The target is a NUDIX domain-containing protein from Bacillaceae.

Target sequence: MNSHIRVRAAAMIINKNNEILLVEYEDENGVHYNIPGGGAEPGETIFEAVRREAMEEVSATVEVGDLVLVYEYEPVENQSKYGPQHSICLMFECTIPDGETAQMPEYPGLNQTDIKWIHLARLKDITLYPDIKEQILEFAWEKRSLPIIEESQLNIKIES

Starting binder: MRNRVKELVLELEDVEGGKLKIKLVYKDEDGDDDDEVVGEEEVDKDADKREFLAAIKRIVYRQRNQ

All structures and binding effects described here are computed predictions, not measurements.

## Trial 1: Lys57Phe

Lys57, in the binder's helix, has no lasting contact with the target. Due to Lys57Phe, the predicted interaction is undermined. The variant cannot be placed reliably on the target, so there are no contacts to explain why. The starting design remains the running best.

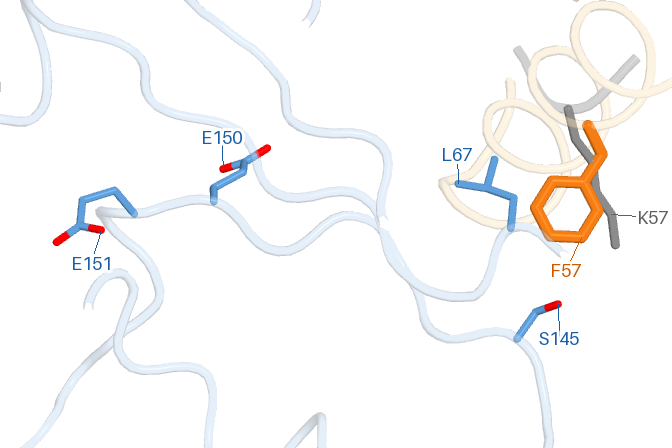
Lys57Phe near target Leu67, Ser145, Glu150 and Glu151, with the old side chain gray, the new one orange and target residues blue. Throughout, dashed lines are the polar contacts of just the one model drawn; the text follows the consensus of the predictions, so the two can differ.

## Trial 2: Glu7Gln

Glu7, on the binder's first strand, lies against target Arg6 and forms a salt bridge with it. After Glu7Gln, predicted affinity is about level with the running best. Neutral glutamine still rests on Arg6 without the bridge, suggesting that the charge pair adds little. The substitution is not kept.

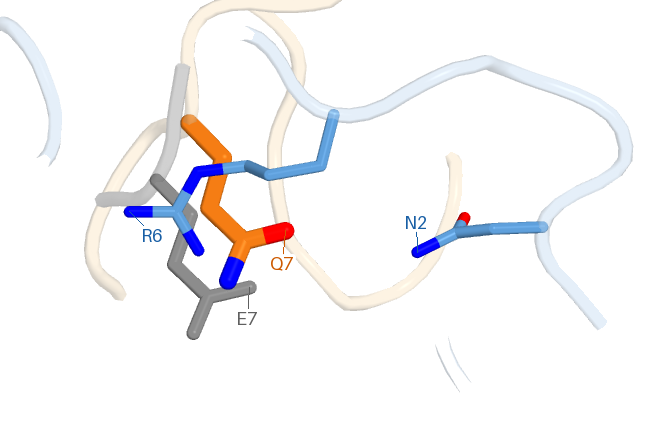
Glu7Gln with target Asn2 and Arg6.

## Trial 3: Gln63Leu

Gln63, near the end of the binder's helix, touches target Thr45 and hydrogen-bonds to the backbone of Ile46. Gln63Leu leaves the design a weaker predicted binder and is dropped. Leucine trades those contacts for packing against target Phe47, while binder Lys49, Leu53 and Lys57 reach target Gln153, Pro147 and Ser145, respectively. The lost hydrogen bond may outweigh the gains in this background, though the contacts alone cannot settle that.

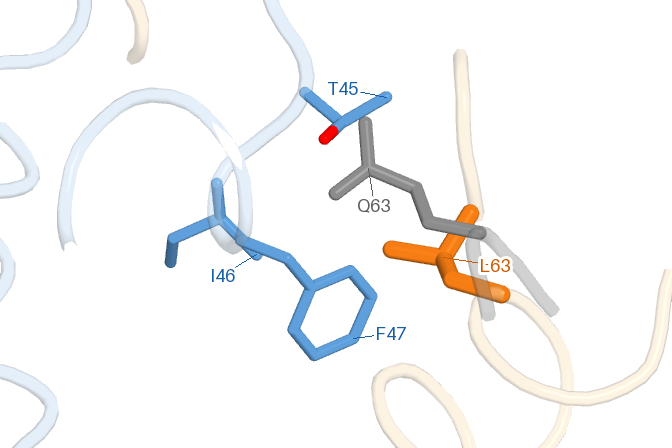
Gln63Leu with target Thr45, Ile46 and Phe47.

## Trial 4: Glu13Arg/Arg64Lys

Binder Glu13, on the first strand, grazes target Asn2. Binder Arg64, in the helix, lies on target Phe47, hydrogen-bonds to the Val64 and Gly65 backbone and forms a salt bridge with Asp66. With this pair, the modelled interaction is essentially undisturbed, and the running best stays.

Arg13 settles against Asn2, and Lys64 retains only the Phe47 contact. Either the arginine's polar bonds are dispensable or the other substitution offsets their loss.

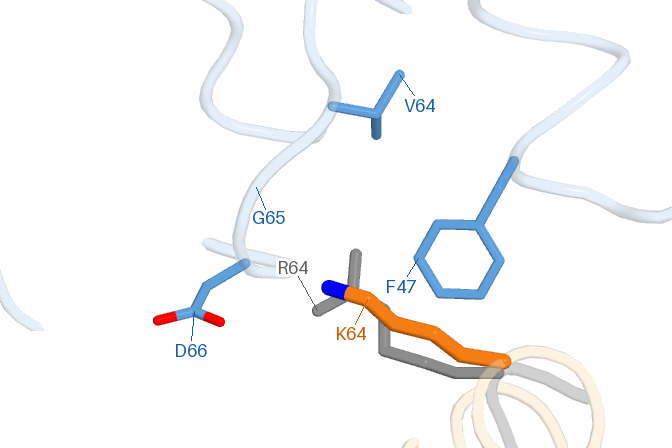
Arg64Lys with target Phe47, Val64, Gly65 and Asp66.

## Trial 5: Leu10Ile/Lys27Ile

Binder Leu10 pairs backbone to backbone with target Ile5, and Lys27, on the binder's second strand, touches target His4. After Leu10Ile/Lys27Ile, the binder shows a predicted gain in affinity and becomes the running best.

Ile10 keeps the pairing and adds side-chain contact with Ile5 and Val7, while Ile27 stays on His4. Binder Glu7 stops leaning on target Arg6, and Leu12 loses its backbone bond to target Ser3. Beta-branched isoleucine suits strands and probably fits this hydrophobic edge well, but neither substitution can be credited alone.

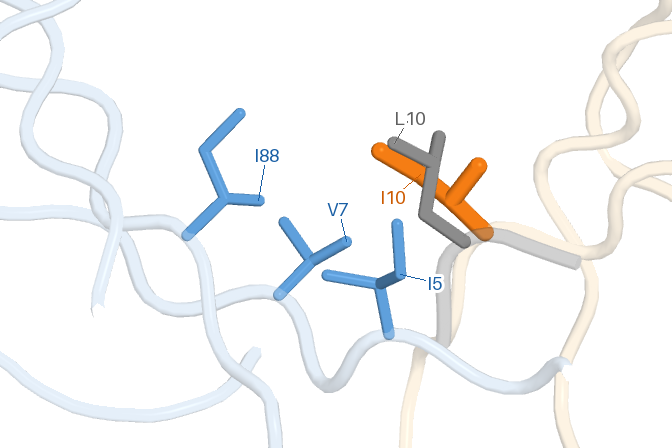
Leu10Ile with target Ile5, Val7 and Ile88.

## Trial 6: Arg2His/Tyr61Ala

Binder Arg2 is a loop residue with no regular target contact. Tyr61, in the helix, sits against target Phe47 and Leu67 and hydrogen-bonds to the Leu67 backbone. The pair leaves a weaker predicted binder and is discarded.

Neither new residue engages the target. Binder Val60 shifts from target Ile46 to Phe92, and Lys57 gains a hydrogen bond to target Ser145. Losing the tyrosine's ring and hydroxyl is the likelier cost.

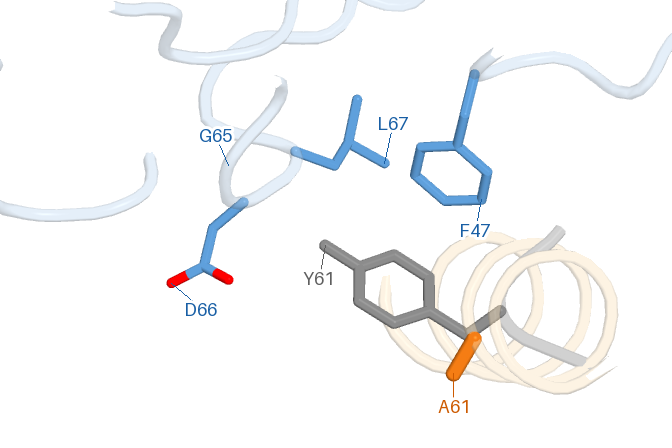
Tyr61Ala with target Phe47, Gly65, Asp66 and Leu67.

## Trial 7: Arg4Lys/Ile56Pro

Binder Arg4 is in a loop and makes no consistent contact, while Ile56, in mid-helix, touches target Leu90. Due to these substitutions, the predicted interaction is severely undermined. No trustworthy binding mode emerges, and neither is kept. Proline is the main suspect, since it lacks the amide hydrogen a helix needs and tends to kink it.

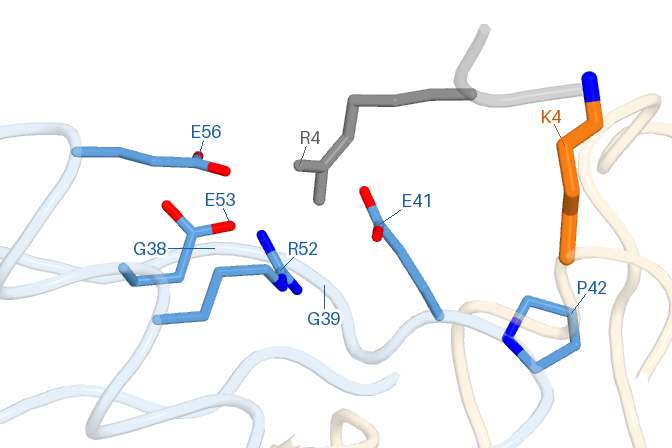
Arg4Lys, overlaid on the earlier design's pose, with nearby target residues including Glu41, Pro42, Arg52 and Glu53.

## Trial 8: Lys57Phe

In the current running best, binder Lys57 rests against target Leu67. After Lys57Phe, the binder is predicted to lose affinity, so lysine stays. The ring touches Leu67 and Val70, and binder Glu7 and Ile10 pick up target Arg6 and Ile88, respectively. These added contacts do not account for the loss.

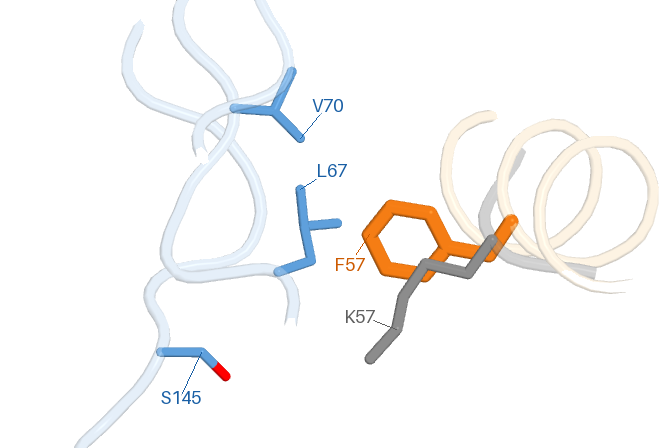
Lys57Phe with target Leu67, Val70 and Ser145.

## Trial 9: Gly31Thr/Phe52Trp

Binder Gly31, in a loop, just brushes target His4, and Phe52, in the helix, lies against target Ile148. Gly31Thr/Phe52Trp leaves the design a weaker binder in the prediction and is set aside.

Thr31 is out of contact and Trp52 only skims Ile148, although binder Glu7 and Val60 gain contact with target Arg6 and Phe92. The larger ring may seat poorly, or the loop may need glycine's flexibility.

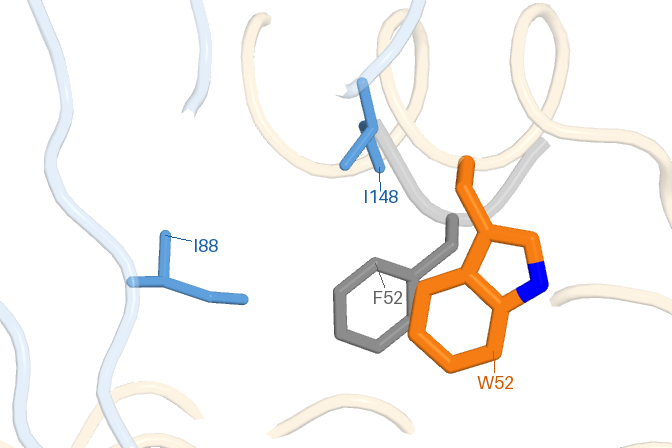
Phe52Trp with target Ile88 and Ile148.

## Trial 10: Leu8Ile

Binder Leu8 pairs its backbone with target Val7 and nestles its side chain among Val7, Ala40 and Ile46. Due to Leu8Ile alone, the computed interaction is badly undermined. The variant has no dependable pose and is dropped. Isoleucine is just as hydrophobic but branches closer to the backbone, so this pocket probably selects for shape.

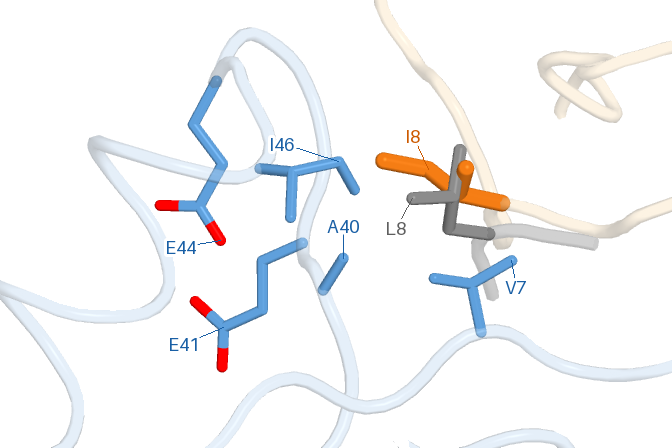
Leu8Ile with target Val7, Ala40, Glu41, Glu44 and Ile46.

## Trial 11: Arg64Met/Gln66Asn

Binder Arg64 lies on target Phe47 and hydrogen-bonds to the Val64 and Gly65 backbone, while the binder's terminal Gln66 stays clear of the target. After this pair, expected affinity falls below the running best, which stands.

Met64 keeps only Phe47, Asn66 remains unengaged, and binder Val60 loses target Ile46. Lysine also gave up those hydrogen bonds in trial 4 without a net penalty, so positive charge near target Asp66 may be what matters. Both trials include a second substitution, which makes this tentative.

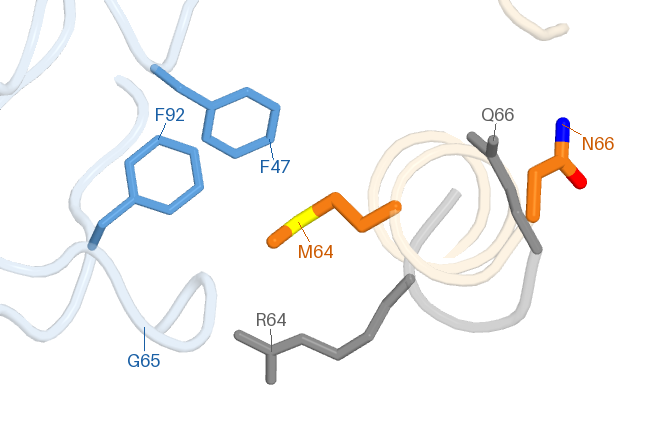
Arg64Met/Gln66Asn with target Phe47, Gly65 and Phe92, the old binder overlaid on the new pose.

## Trial 12: Tyr61Val/Gln66Leu

Binder Tyr61 contacts target Phe47 and Leu67, including the Leu67 backbone, and Gln66 has no regular partner. Substituting both leaves a weaker predicted binder, which is not carried forward.

Neither replacement holds a contact, and the pose moves. Binder Tyr26 loses target Glu41 and Pro42, while Ile10, Leu12 and Val60 gain target Ile88, Ile5 and Phe92, respectively. Valine probably lacks the reach to stand in for tyrosine.

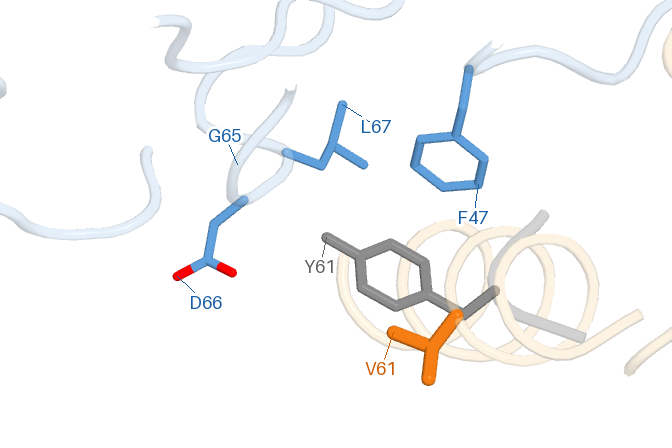
Tyr61Val with target Phe47, Gly65, Asp66 and Leu67.

## Trial 13: Glu11Asp/Leu24Arg

Binder Glu11 touches and hydrogen-bonds to target His4, and Leu24, on the second strand, makes marginal contact with target Val7. Due to this pair, the predicted interaction is greatly weakened. No credible complex results, and the running best is unchanged. Aspartate may be too short for His4, or arginine may force a charge into hydrophobic surroundings.

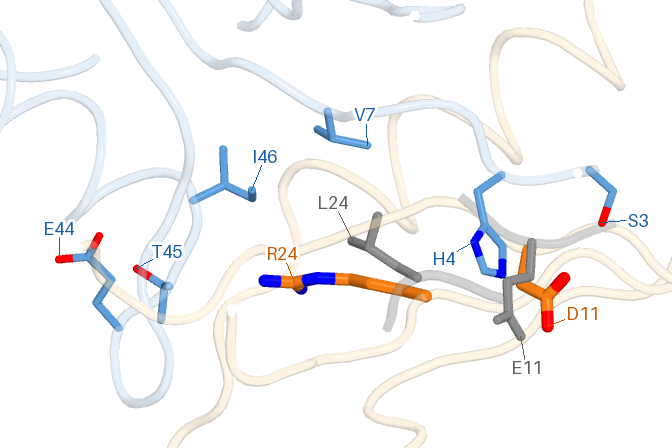
Glu11Asp/Leu24Arg, overlaid on the earlier design's pose, with target residues including His4, Val7 and Ile46.

## Trial 14: Glu36Gln

Glu36, on the binder's third strand, lightly brushes target Pro42. After Glu36Gln, the binder shows a predicted loss in affinity, so glutamate is retained. Gln36 makes no lasting contact. So faint a change hardly explains the result, though the missing charge could play a part.

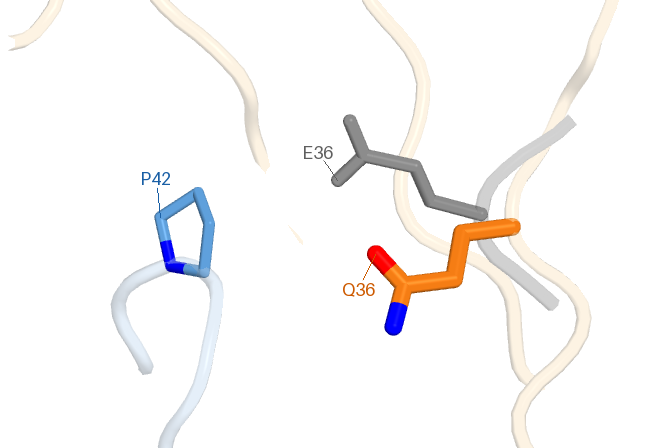
Glu36Gln with target Pro42.

## Trial 15: Arg2Asp/Tyr61Ile

Binder Arg2 is again free of the target, and Tyr61 still engages target Phe47 and Leu67. Arg2Asp/Tyr61Ile leaves a binder predicted to be weaker, and it is dropped.

Neither new side chain engages the target. Binder Val60 swaps target Ile46 for Phe92, and Glu7 and Leu12 recover their contacts with target Arg6 and Ser3. Alanine, valine and isoleucine have now each lost Tyr61's contacts, suggesting a need for its reach or hydroxyl, although none was tested alone.

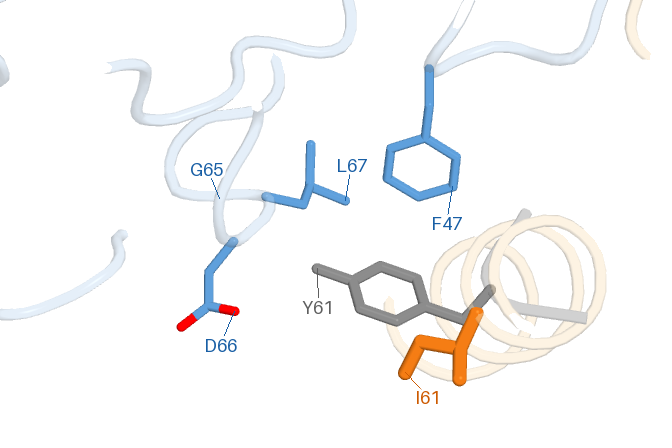
Tyr61Ile with target Phe47, Gly65, Asp66 and Leu67.

## Trial 16: Tyr26Trp/Leu53Val

Binder Tyr26 covers target Ala40, Glu41 and Pro42 and hydrogen-bonds to the Glu41 and Glu44 backbone. Leu53, in the binder's helix, touches target Val70 and Ile148. Due to these substitutions, the predicted interaction is reinforced, giving a new running best.

Trp26 covers the same loop without the hydrogen bonds, and Val53 keeps leucine's partners. Binder Ile10 gains target Ile88, while Lys6 loses target Pro42. A broader ring may suit the loop, or a smaller side chain may let the helix sit closer; the trial cannot separate them.

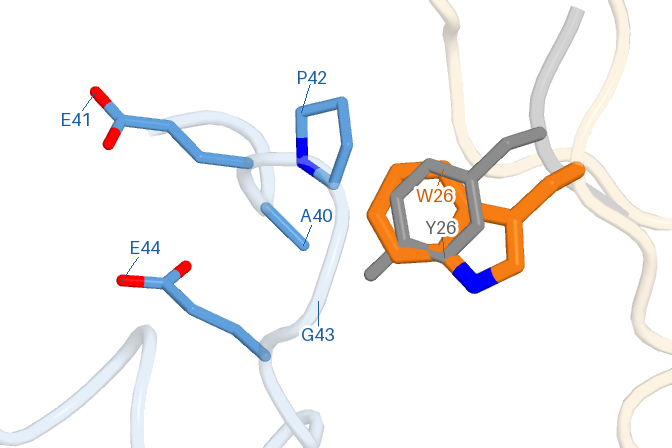
Tyr26Trp with the target loop from Ala40 to Glu44.

## Trial 17: Val9Pro/Glu11Met

Binder Val9 lies along target His4, Ile5 and Arg6, and Glu11 touches and hydrogen-bonds to His4. After Val9Pro/Glu11Met, predicted affinity drops far below the running best. The variant finds no convincing pose and is discarded. Proline probably distorts the strand that pairs with the target, and methionine is a poor hydrogen-bond partner for histidine.

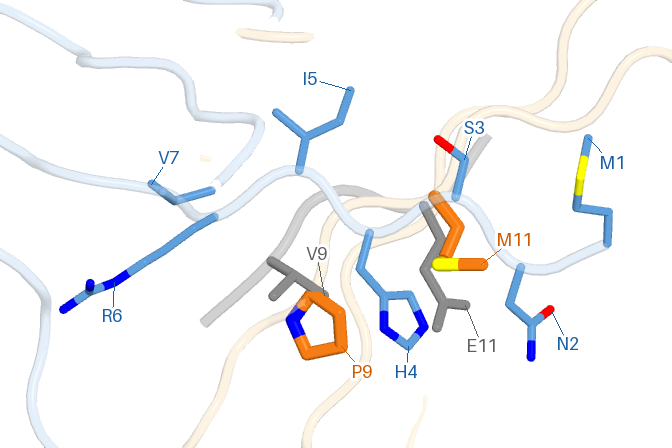
Val9Pro/Glu11Met, overlaid on the earlier design's pose, with target Met1 through Val7.

## Trial 18: Lys57Phe

Binder Lys57 still rests on target Leu67, now with Trp26 and Val53 in place. Lys57Phe leaves a much weaker predicted binder and is not kept. The ring retains Leu67, but binder Ile10 loses target Ile88, Val53 loses target Ile148, and Tyr61 loses a hydrogen bond to target Asp66. A rigid ring here may disturb how the helix sits, which would fit its poor showing in every background tried.

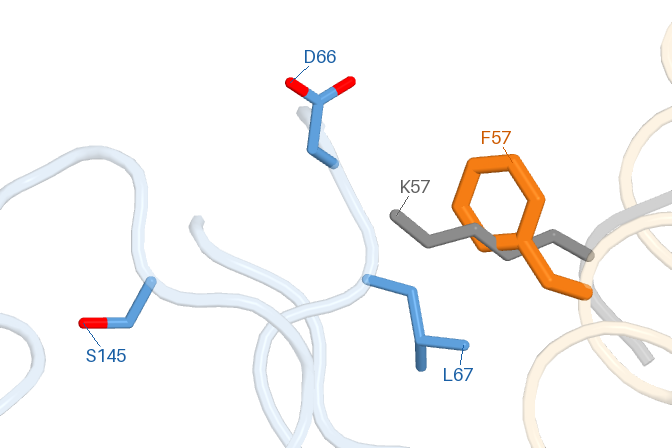
Lys57Phe with target Asp66, Leu67 and Ser145.

## Trial 19: Gln63Leu

Binder Gln63 now touches target Thr45 and Phe47 and hydrogen-bonds to the Ile46 backbone. Due to Gln63Leu, the modelled interaction is reinforced, and the substitution is kept.

Leu63 contacts only Phe47. Binder Lys6 regains target Pro42, and Arg50 hydrogen-bonds to the target's Ser145 backbone. Meanwhile, binder Ile10, Ile56 and Tyr61 lose their packing against target Ile5, Leu90 and Phe47, respectively. Leucine plausibly suits the aromatic surface, but it fared worse in trial 3, so its benefit seems to depend on the substitutions made since.

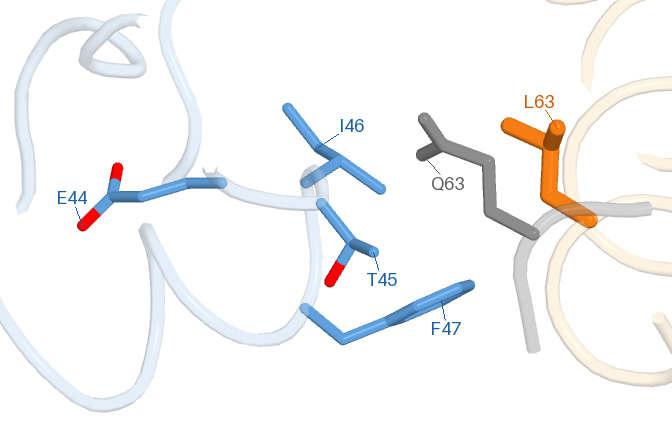
Gln63Leu with target Glu44, Thr45, Ile46 and Phe47.

## What the predictions favor

The best design overall carries Leu10Ile/Tyr26Trp/Lys27Ile/Leu53Val/Gln63Leu and is predicted to bind far better than the start, with a confidently modelled interface.

Final binder: MRNRVKELVIELEDVEGGKLKIKLVWIDEDGDDDDEVVGEEEVDKDADKREFVAAIKRIVYRLRNQ

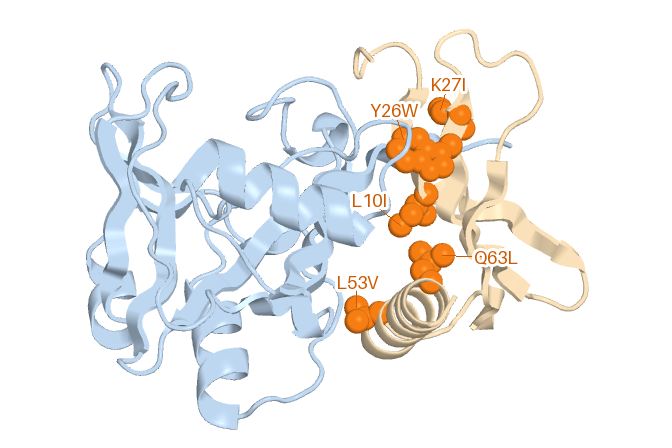
The whole final complex, with the target pale blue, the binder pale orange and side chains that differ from the start as orange spheres.

The predictions favor a binder strand that pairs with the target's backbone at Ile5 and Val7. On that strand, Leu8 has the clearest requirement, since even isoleucine is poorly tolerated. Val9 and Ile10 supply hydrophobic contact, and Glu11 hydrogen-bonds to target His4. On the next strand, a large aromatic at binder position 26 covers target Ala40 to Pro42, and Ile27 sits against His4.

The binder's helix covers a second, largely hydrophobic surface. Phe52 and the compact Val53 meet target Ile148, with Val53 also reaching Val70 and Pro147. Val60 and, in this background, Leu63 gather around target Phe47. Long, positive side chains suit the margins: Lys49 pairs with target Glu150, Arg50 bonds to the Ser145 backbone, Lys57 lies on Leu67, and position 64 appears to accept arginine or lysine.

The predictions argue against phenylalanine at binder position 57 and against neutralizing Glu36. On the less certain evidence of paired substitutions, they also disfavor proline in the pairing strand or helix, arginine at 24, tryptophan at 52, methionine at 64 and replacing Glu11. The same goes for smaller aliphatic residues in place of Tyr61, even though it is not among the final model's steady contacts.